Q: What is the target?

A: It is a cyanobacterial HicB family antitoxin from a type II toxin-antitoxin system, possibly just one domain of it. The binder is a nanobody.

Q: Here is the target sequence: MKKNQQFTAIIEREGDGYVSLCPELDIASQGDTVEQAKNNLIEALELFFEVADPLEVQNRLRTEVFVTRVEVSVG

And the starting nanobody: QVQLVESGGGLVQAGGSLRLSCAASGFTGSIIQDWWYRQAPGKEREWVAAITTRTGRTWYADSVKGRFTISRDNAKNTVYLQMNSLKPEDTAVYYCNVLGYDNSGKLGLYWGQGTQVTVSA

Where is the site?

A: It spans the target's helical residues from N40 to R60, strand residues L21 and D26 to Q30, and nearby loops. Numbering runs sequentially along each chain, without an antibody scheme. All structures and binding effects here are computed, not measured. Each design is built on and compared with the current lead, initially the starting nanobody.

Q: Any binding penalty from L99T, in the binder's CDR3?

A: Yes, a large predicted penalty. Leucine rests against target A44 and L47, whereas threonine leaves no reliable bound arrangement. The shorter, more polar side chain probably covers this greasy patch poorly.

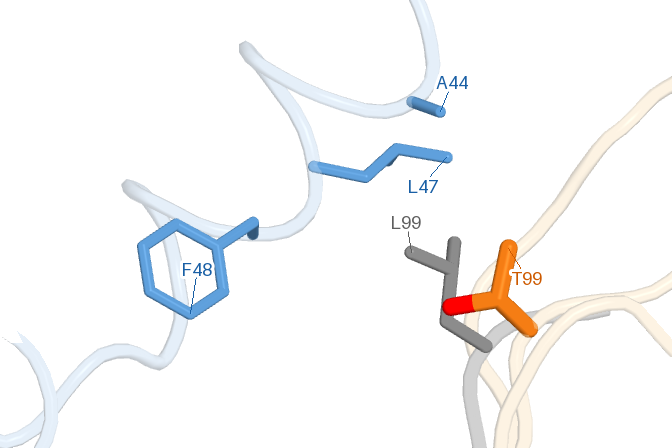
L99T beside target A44, L47 and F48, with the old side chain gray, the new orange and target residues blue. Only one of the repeated predictions is pictured each time, with dashes for its possible hydrogen bonds; the description keeps to bonds found in a majority of the models.

Q: Real talk, is T55D in CDR2 with N97D in CDR3 bad news for binding?

A: Yes, predicted binding suffers badly. Binder T55 hydrogen-bonds to target D26, and binder N97 grazes target V51. With both replacements, the complex has no dependable placement. An aspartate facing D26 may be repelled, though either replacement could be responsible.

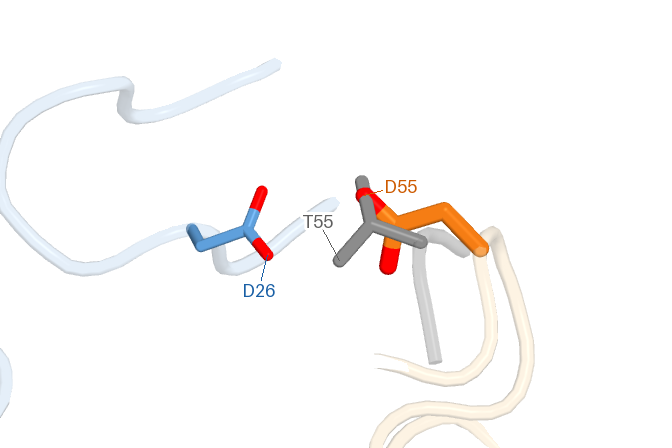
T55D beside target D26.

Q: What verdict would you give N97K with L107I, both in CDR3?

A: Unfavourable; predicted binding goes down. Lysine still only brushes target V51, and isoleucine meets target E43, A44 and L47 as leucine does. Elsewhere, binder W35 and framework Y37 lose their contacts with target V51. That may matter, but neither replacement's own contacts explain the drop.

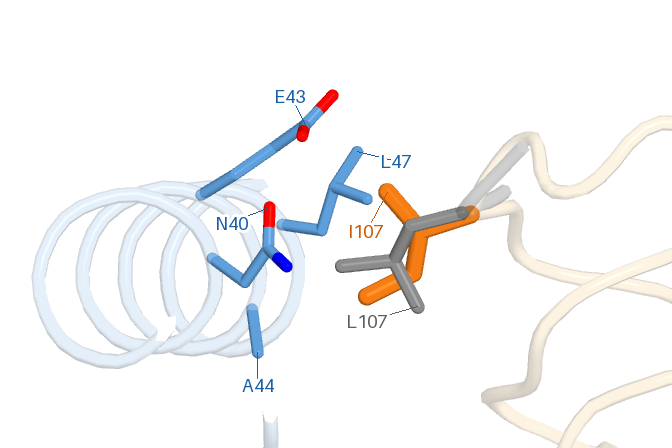
L107I beside target N40, E43, A44 and L47.

Q: Does Q33V, in CDR1, leave affinity intact?

A: Yes, predicted affinity is about the same. Glutamine hydrogen-bonds to target R60, while valine only skims R60 and I27. Binder W35 gains packing against target E56. The lost bond seems dispensable or compensated, and the starting nanobody remains the current lead.

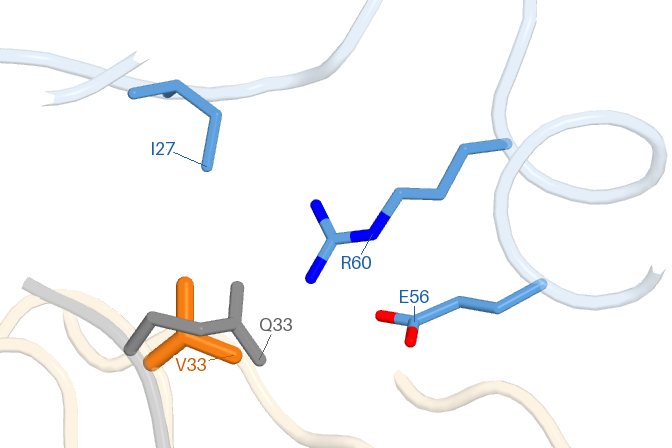
Q33V beside target I27, E56 and R60.

Q: Does W35N in CDR1 with T52H in CDR2 give better affinity than the current lead has?

A: No, poorer predicted affinity. Tryptophan lies against target F48 and V51 and hydrogen-bonds to E56; asparagine hardly reaches target R60. Histidine trades threonine's bond to target D26 for packing on V19 and A28. The binder sits differently, perhaps because two anchoring contacts go at once.

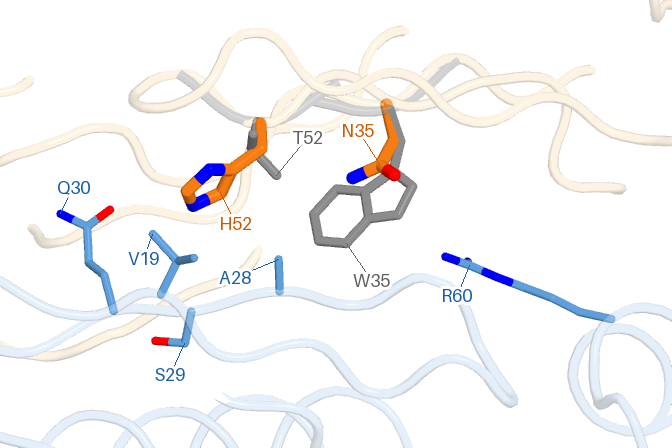
T52H and W35N near target V19, A28, S29, Q30 and R60, with the old binder overlaid on the new pose.

Q: With R57D in CDR2 and L99Y in CDR3, does the binder become less sticky?

A: Yes, much less sticky in the prediction, with no convincing binding position. Binder R57 sits near the like charge of target R62, so an acid looks sensible there. Tyrosine may be too bulky for leucine's place against target A44 and L47, but the two effects cannot be separated.

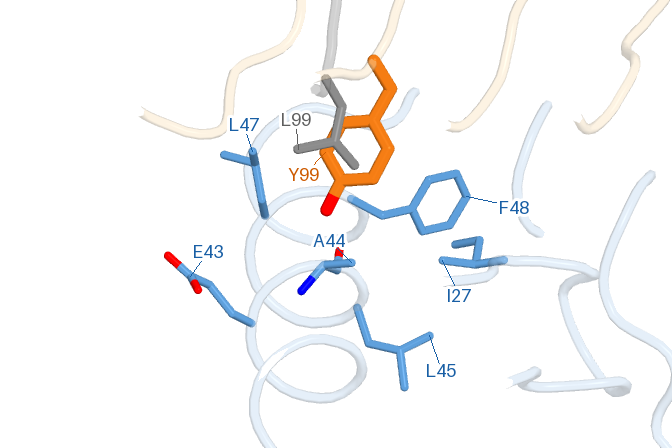
L99Y beside target I27, E43, A44, L45, L47 and F48.

Q: Any binding penalty from L107N, in CDR3?

A: None; it is a predicted bonus. Leucine offers only packing, against target E43, A44 and L47. Asparagine keeps the first two and hydrogen-bonds to target S29, E43 and the backbone of N40, while its own backbone also bonds to E43. Binder Y101 loses its bond to target S29. An amide apparently suits this polar rim, and this design becomes the current lead.

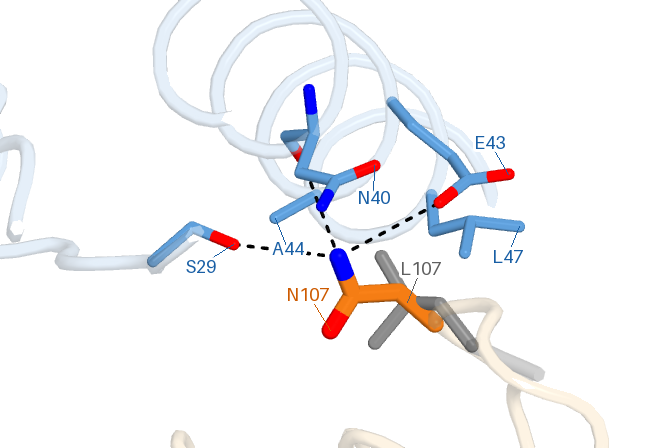
L107N beside target S29, N40, E43, A44 and L47.

Q: Is T52S with T53V, both in CDR2, bad news for binding?

A: No, good news: predicted binding rises. Threonine 52 bonds to the backbone of target D26, whereas serine bonds to its side chain, a good partner for a small hydroxyl. Binder position 53 has no consistent contact either way, and binder Y101 gains packing against target Q30. Neither replacement is tested alone, and both carry into the new current lead.

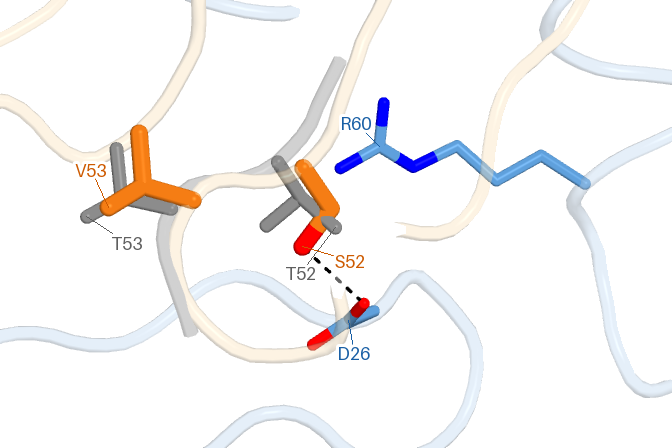
T52S and T53V near target D26 and R60.

Q: What is your verdict on S52T with N107L?

A: Strongly unfavourable; predicted binding falls a long way. Both restore starting residues. Threonine returns to the backbone of target D26, and leucine regains target L47 but gives up the bonds to N40 and E43. This fits the earlier benefit of asparagine, though losing serine may contribute.

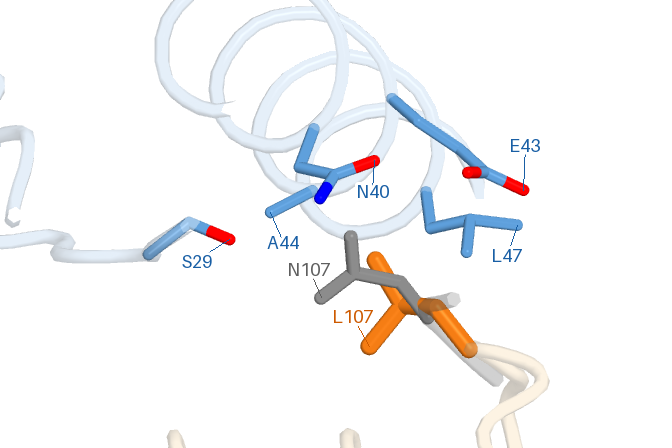
N107L beside target S29, N40, E43, A44 and L47.

Q: Does R54N in CDR2 with S104A in CDR3 leave affinity intact?

A: No, predicted affinity drops. Arginine lies against target L21 and forms a salt bridge with D26; neutral, shorter asparagine keeps only a hydrogen bond to D26. Alanine loses serine's faint touch on target N40. The arginine looks the likelier loss, although it is not isolated.

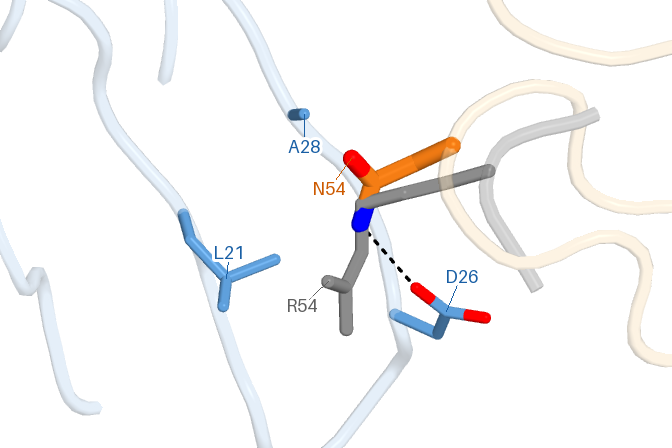
R54N beside target L21, D26 and A28.

Q: Does A50N in CDR2 with Y101L in CDR3 improve on the current lead's affinity?

A: No, predicted affinity is far poorer. Asparagine keeps alanine's packing against target E56 and adds a hydrogen bond, while leucine scarcely reaches target Q30, where tyrosine rests. Binder Q33 also gains contacts with target D26 and I27. Losing the ring or crowding position 50 might outweigh these gains, but the contacts leave the size of the drop unexplained.

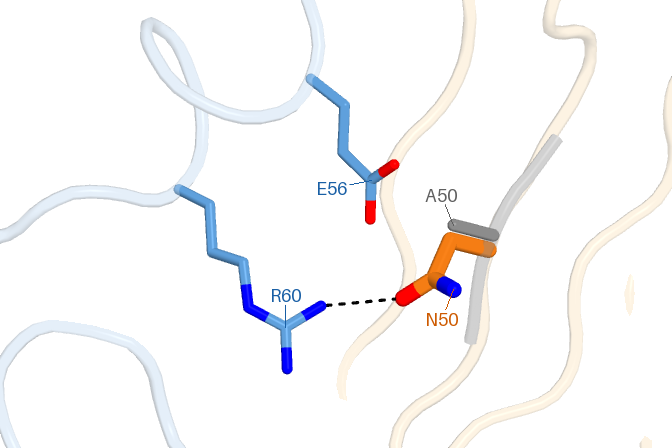
A50N beside target E56 and R60.

Q: With R57Q in CDR2 and L109F in CDR3, is the binder less sticky?

A: Yes, it is predicted to be far less sticky. Glutamine removes the positive charge near target R62, only grazing that residue and D26. Phenylalanine keeps leucine's contacts with target L47 and V51 and adds F48. Both look harmless, so the contacts do not account for the result.

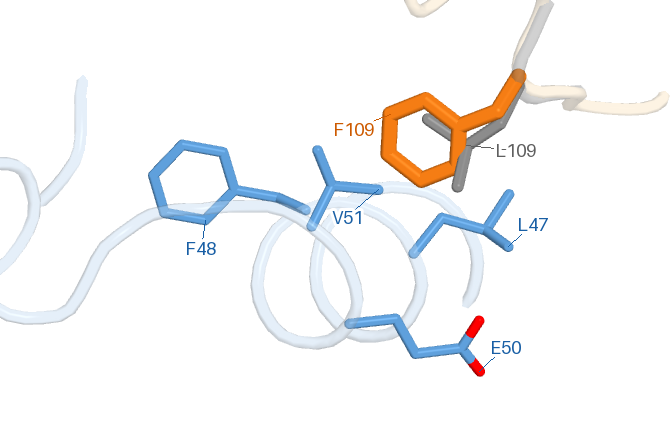
L109F beside target L47, F48, E50 and V51.

Q: Any binding penalty from W35L with L109F?

A: Yes, a heavy predicted one, with no trustworthy bound arrangement. Binder W35 and L109 both rest against target V51, so the pair may disturb one hydrophobic cluster from two sides. Leucine also cannot supply tryptophan's hydrogen bond to target E56. L109F now appears in two weaker designs, though never alone.

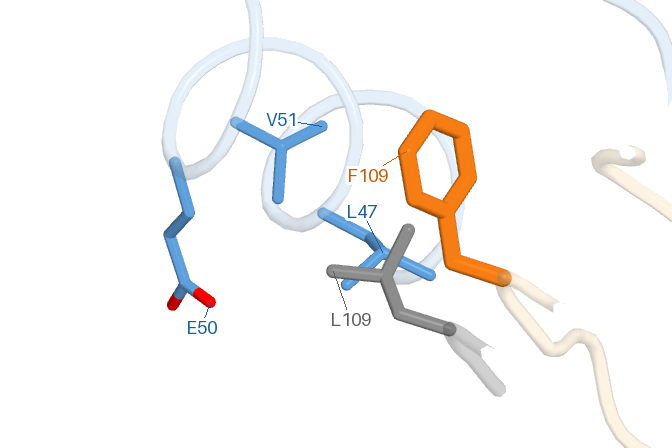
L109F beside target L47, E50 and V51.

Q: Real talk, is W59L in CDR2 with Y101Q in CDR3 bad news?

A: Yes, predicted binding suffers greatly. Tryptophan spreads across target E56, N59 and R60, while leucine reaches only R60. Glutamine replaces tyrosine's packing against target Q30 with a hydrogen bond. Binder I32, Y37 and R57 pick up contacts, but these apparently cannot make up for losing two broad rings.

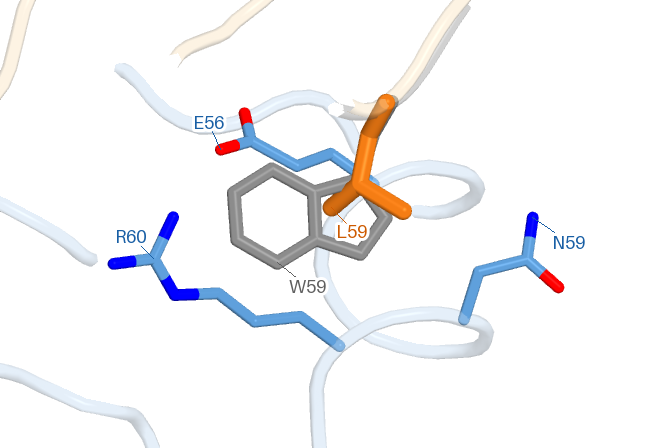
W59L beside target E56, N59 and R60.

Q: What verdict would you give Q33N in CDR1 with Y101W in CDR3?

A: Favourable; predicted binding goes up. Asparagine preserves glutamine's bond to target R60, and tryptophan rests on target N40 where tyrosine rests on Q30. Binder I32 gains target I27 and binder N107 bonds to target S29, although binder L109 loses target L47. The larger ring may fit this edge better, but the credit belongs to the pair, and both enter the current lead.

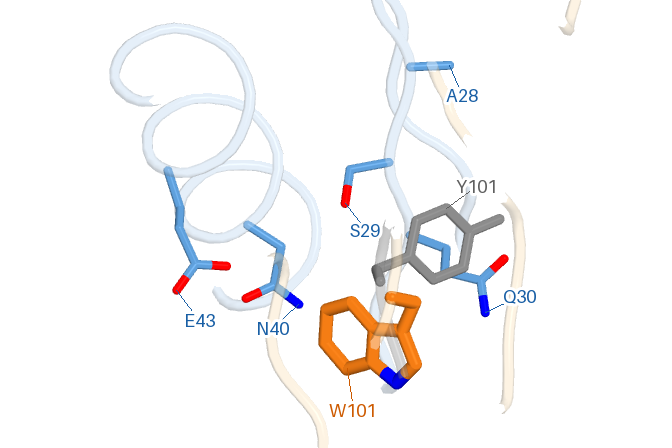
Y101W beside target A28, S29, Q30, N40 and E43.

Q: Does W35V with S52N leave affinity intact?

A: No, predicted affinity drops sharply. Valine loses tryptophan's packing against target F48 and V51 and only brushes E56. Asparagine bonds to the backbone of target D26 instead of its side chain, and binder W101 shifts from target N40 to S29. Valine is probably too small to fill tryptophan's space, though asparagine may share the blame.

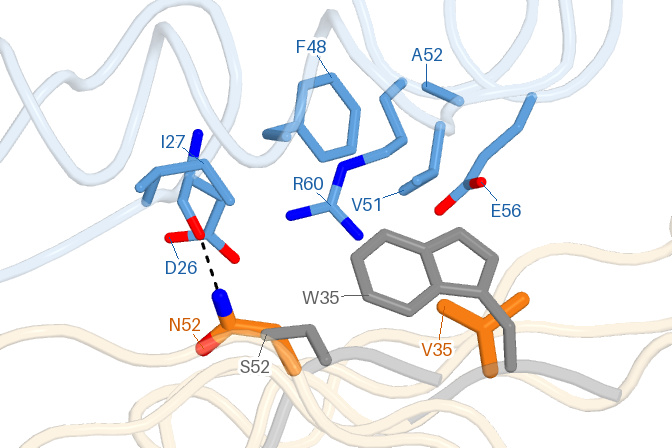
W35V and S52N near target D26, I27, F48, V51, A52, E56 and R60.

Q: Does L99I give better affinity than the current lead has?

A: No, poorer predicted affinity. Both side chains meet target L47 and F48, but with isoleucine, binder N107 loses its packing against target A44. As with threonine and tyrosine, a shape unlike leucine's seems to fit less well, even when it is similarly greasy.

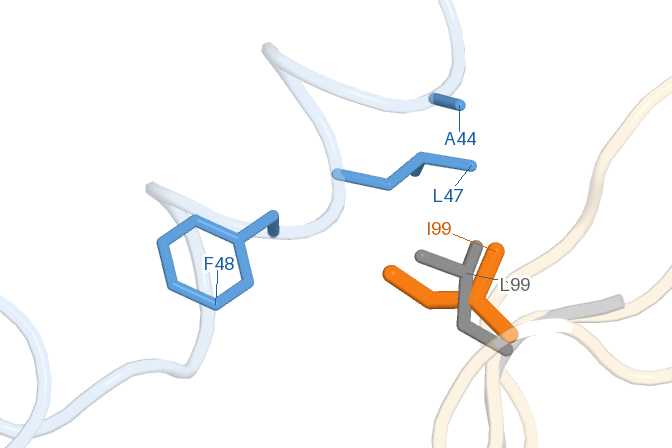
L99I beside target A44, L47 and F48.

Q: Which design is best overall?

A: The one carrying Q33N, T52S, T53V, Y101W and L107N. It is predicted to bind far better than the start, with a confidently modelled interface.

Its sequence is: QVQLVESGGGLVQAGGSLRLSCAASGFTGSIINDWWYRQAPGKEREWVAAISVRTGRTWYADSVKGRFTISRDNAKNTVYLQMNSLKPEDTAVYYCNVLGWDNSGKNGLYWGQGTQVTVSA

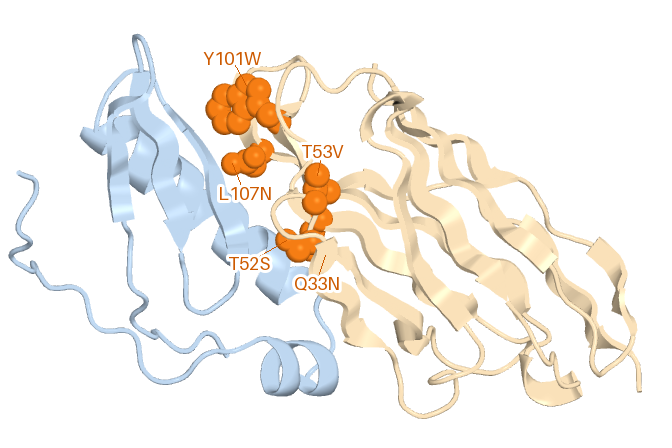
The final complex, with the target pale blue, the binder pale orange and side chains that differ from the start as orange spheres.

Q: What does this target want from a binder?

A: The predictions favor a closely fitted hydrophobic centre with polar partners around it. Binder W35, L99 and L109, helped by framework Y37 and W111, cover target L47, F48 and V51. Binder W47 and W59 lay broad rings along the target's D53 to R60 stretch, with small A50 against target E56.

At the rim, they favor an amide at binder 107 for target S29, N40 and E43, and a large aromatic at binder 101. Target D26 is served by the hydroxyls of binder S52 and T55 and the positive charge of binder R54. Binder 33 seems more tolerant.

They argue against reshaping L99 or returning to leucine at 107. Shrinking the binder's aromatics, enlarging L109 and placing an acid beside target D26 also look risky, though that evidence comes from paired replacements. An added hydrogen bond or a removed like charge does not by itself promise better predicted binding.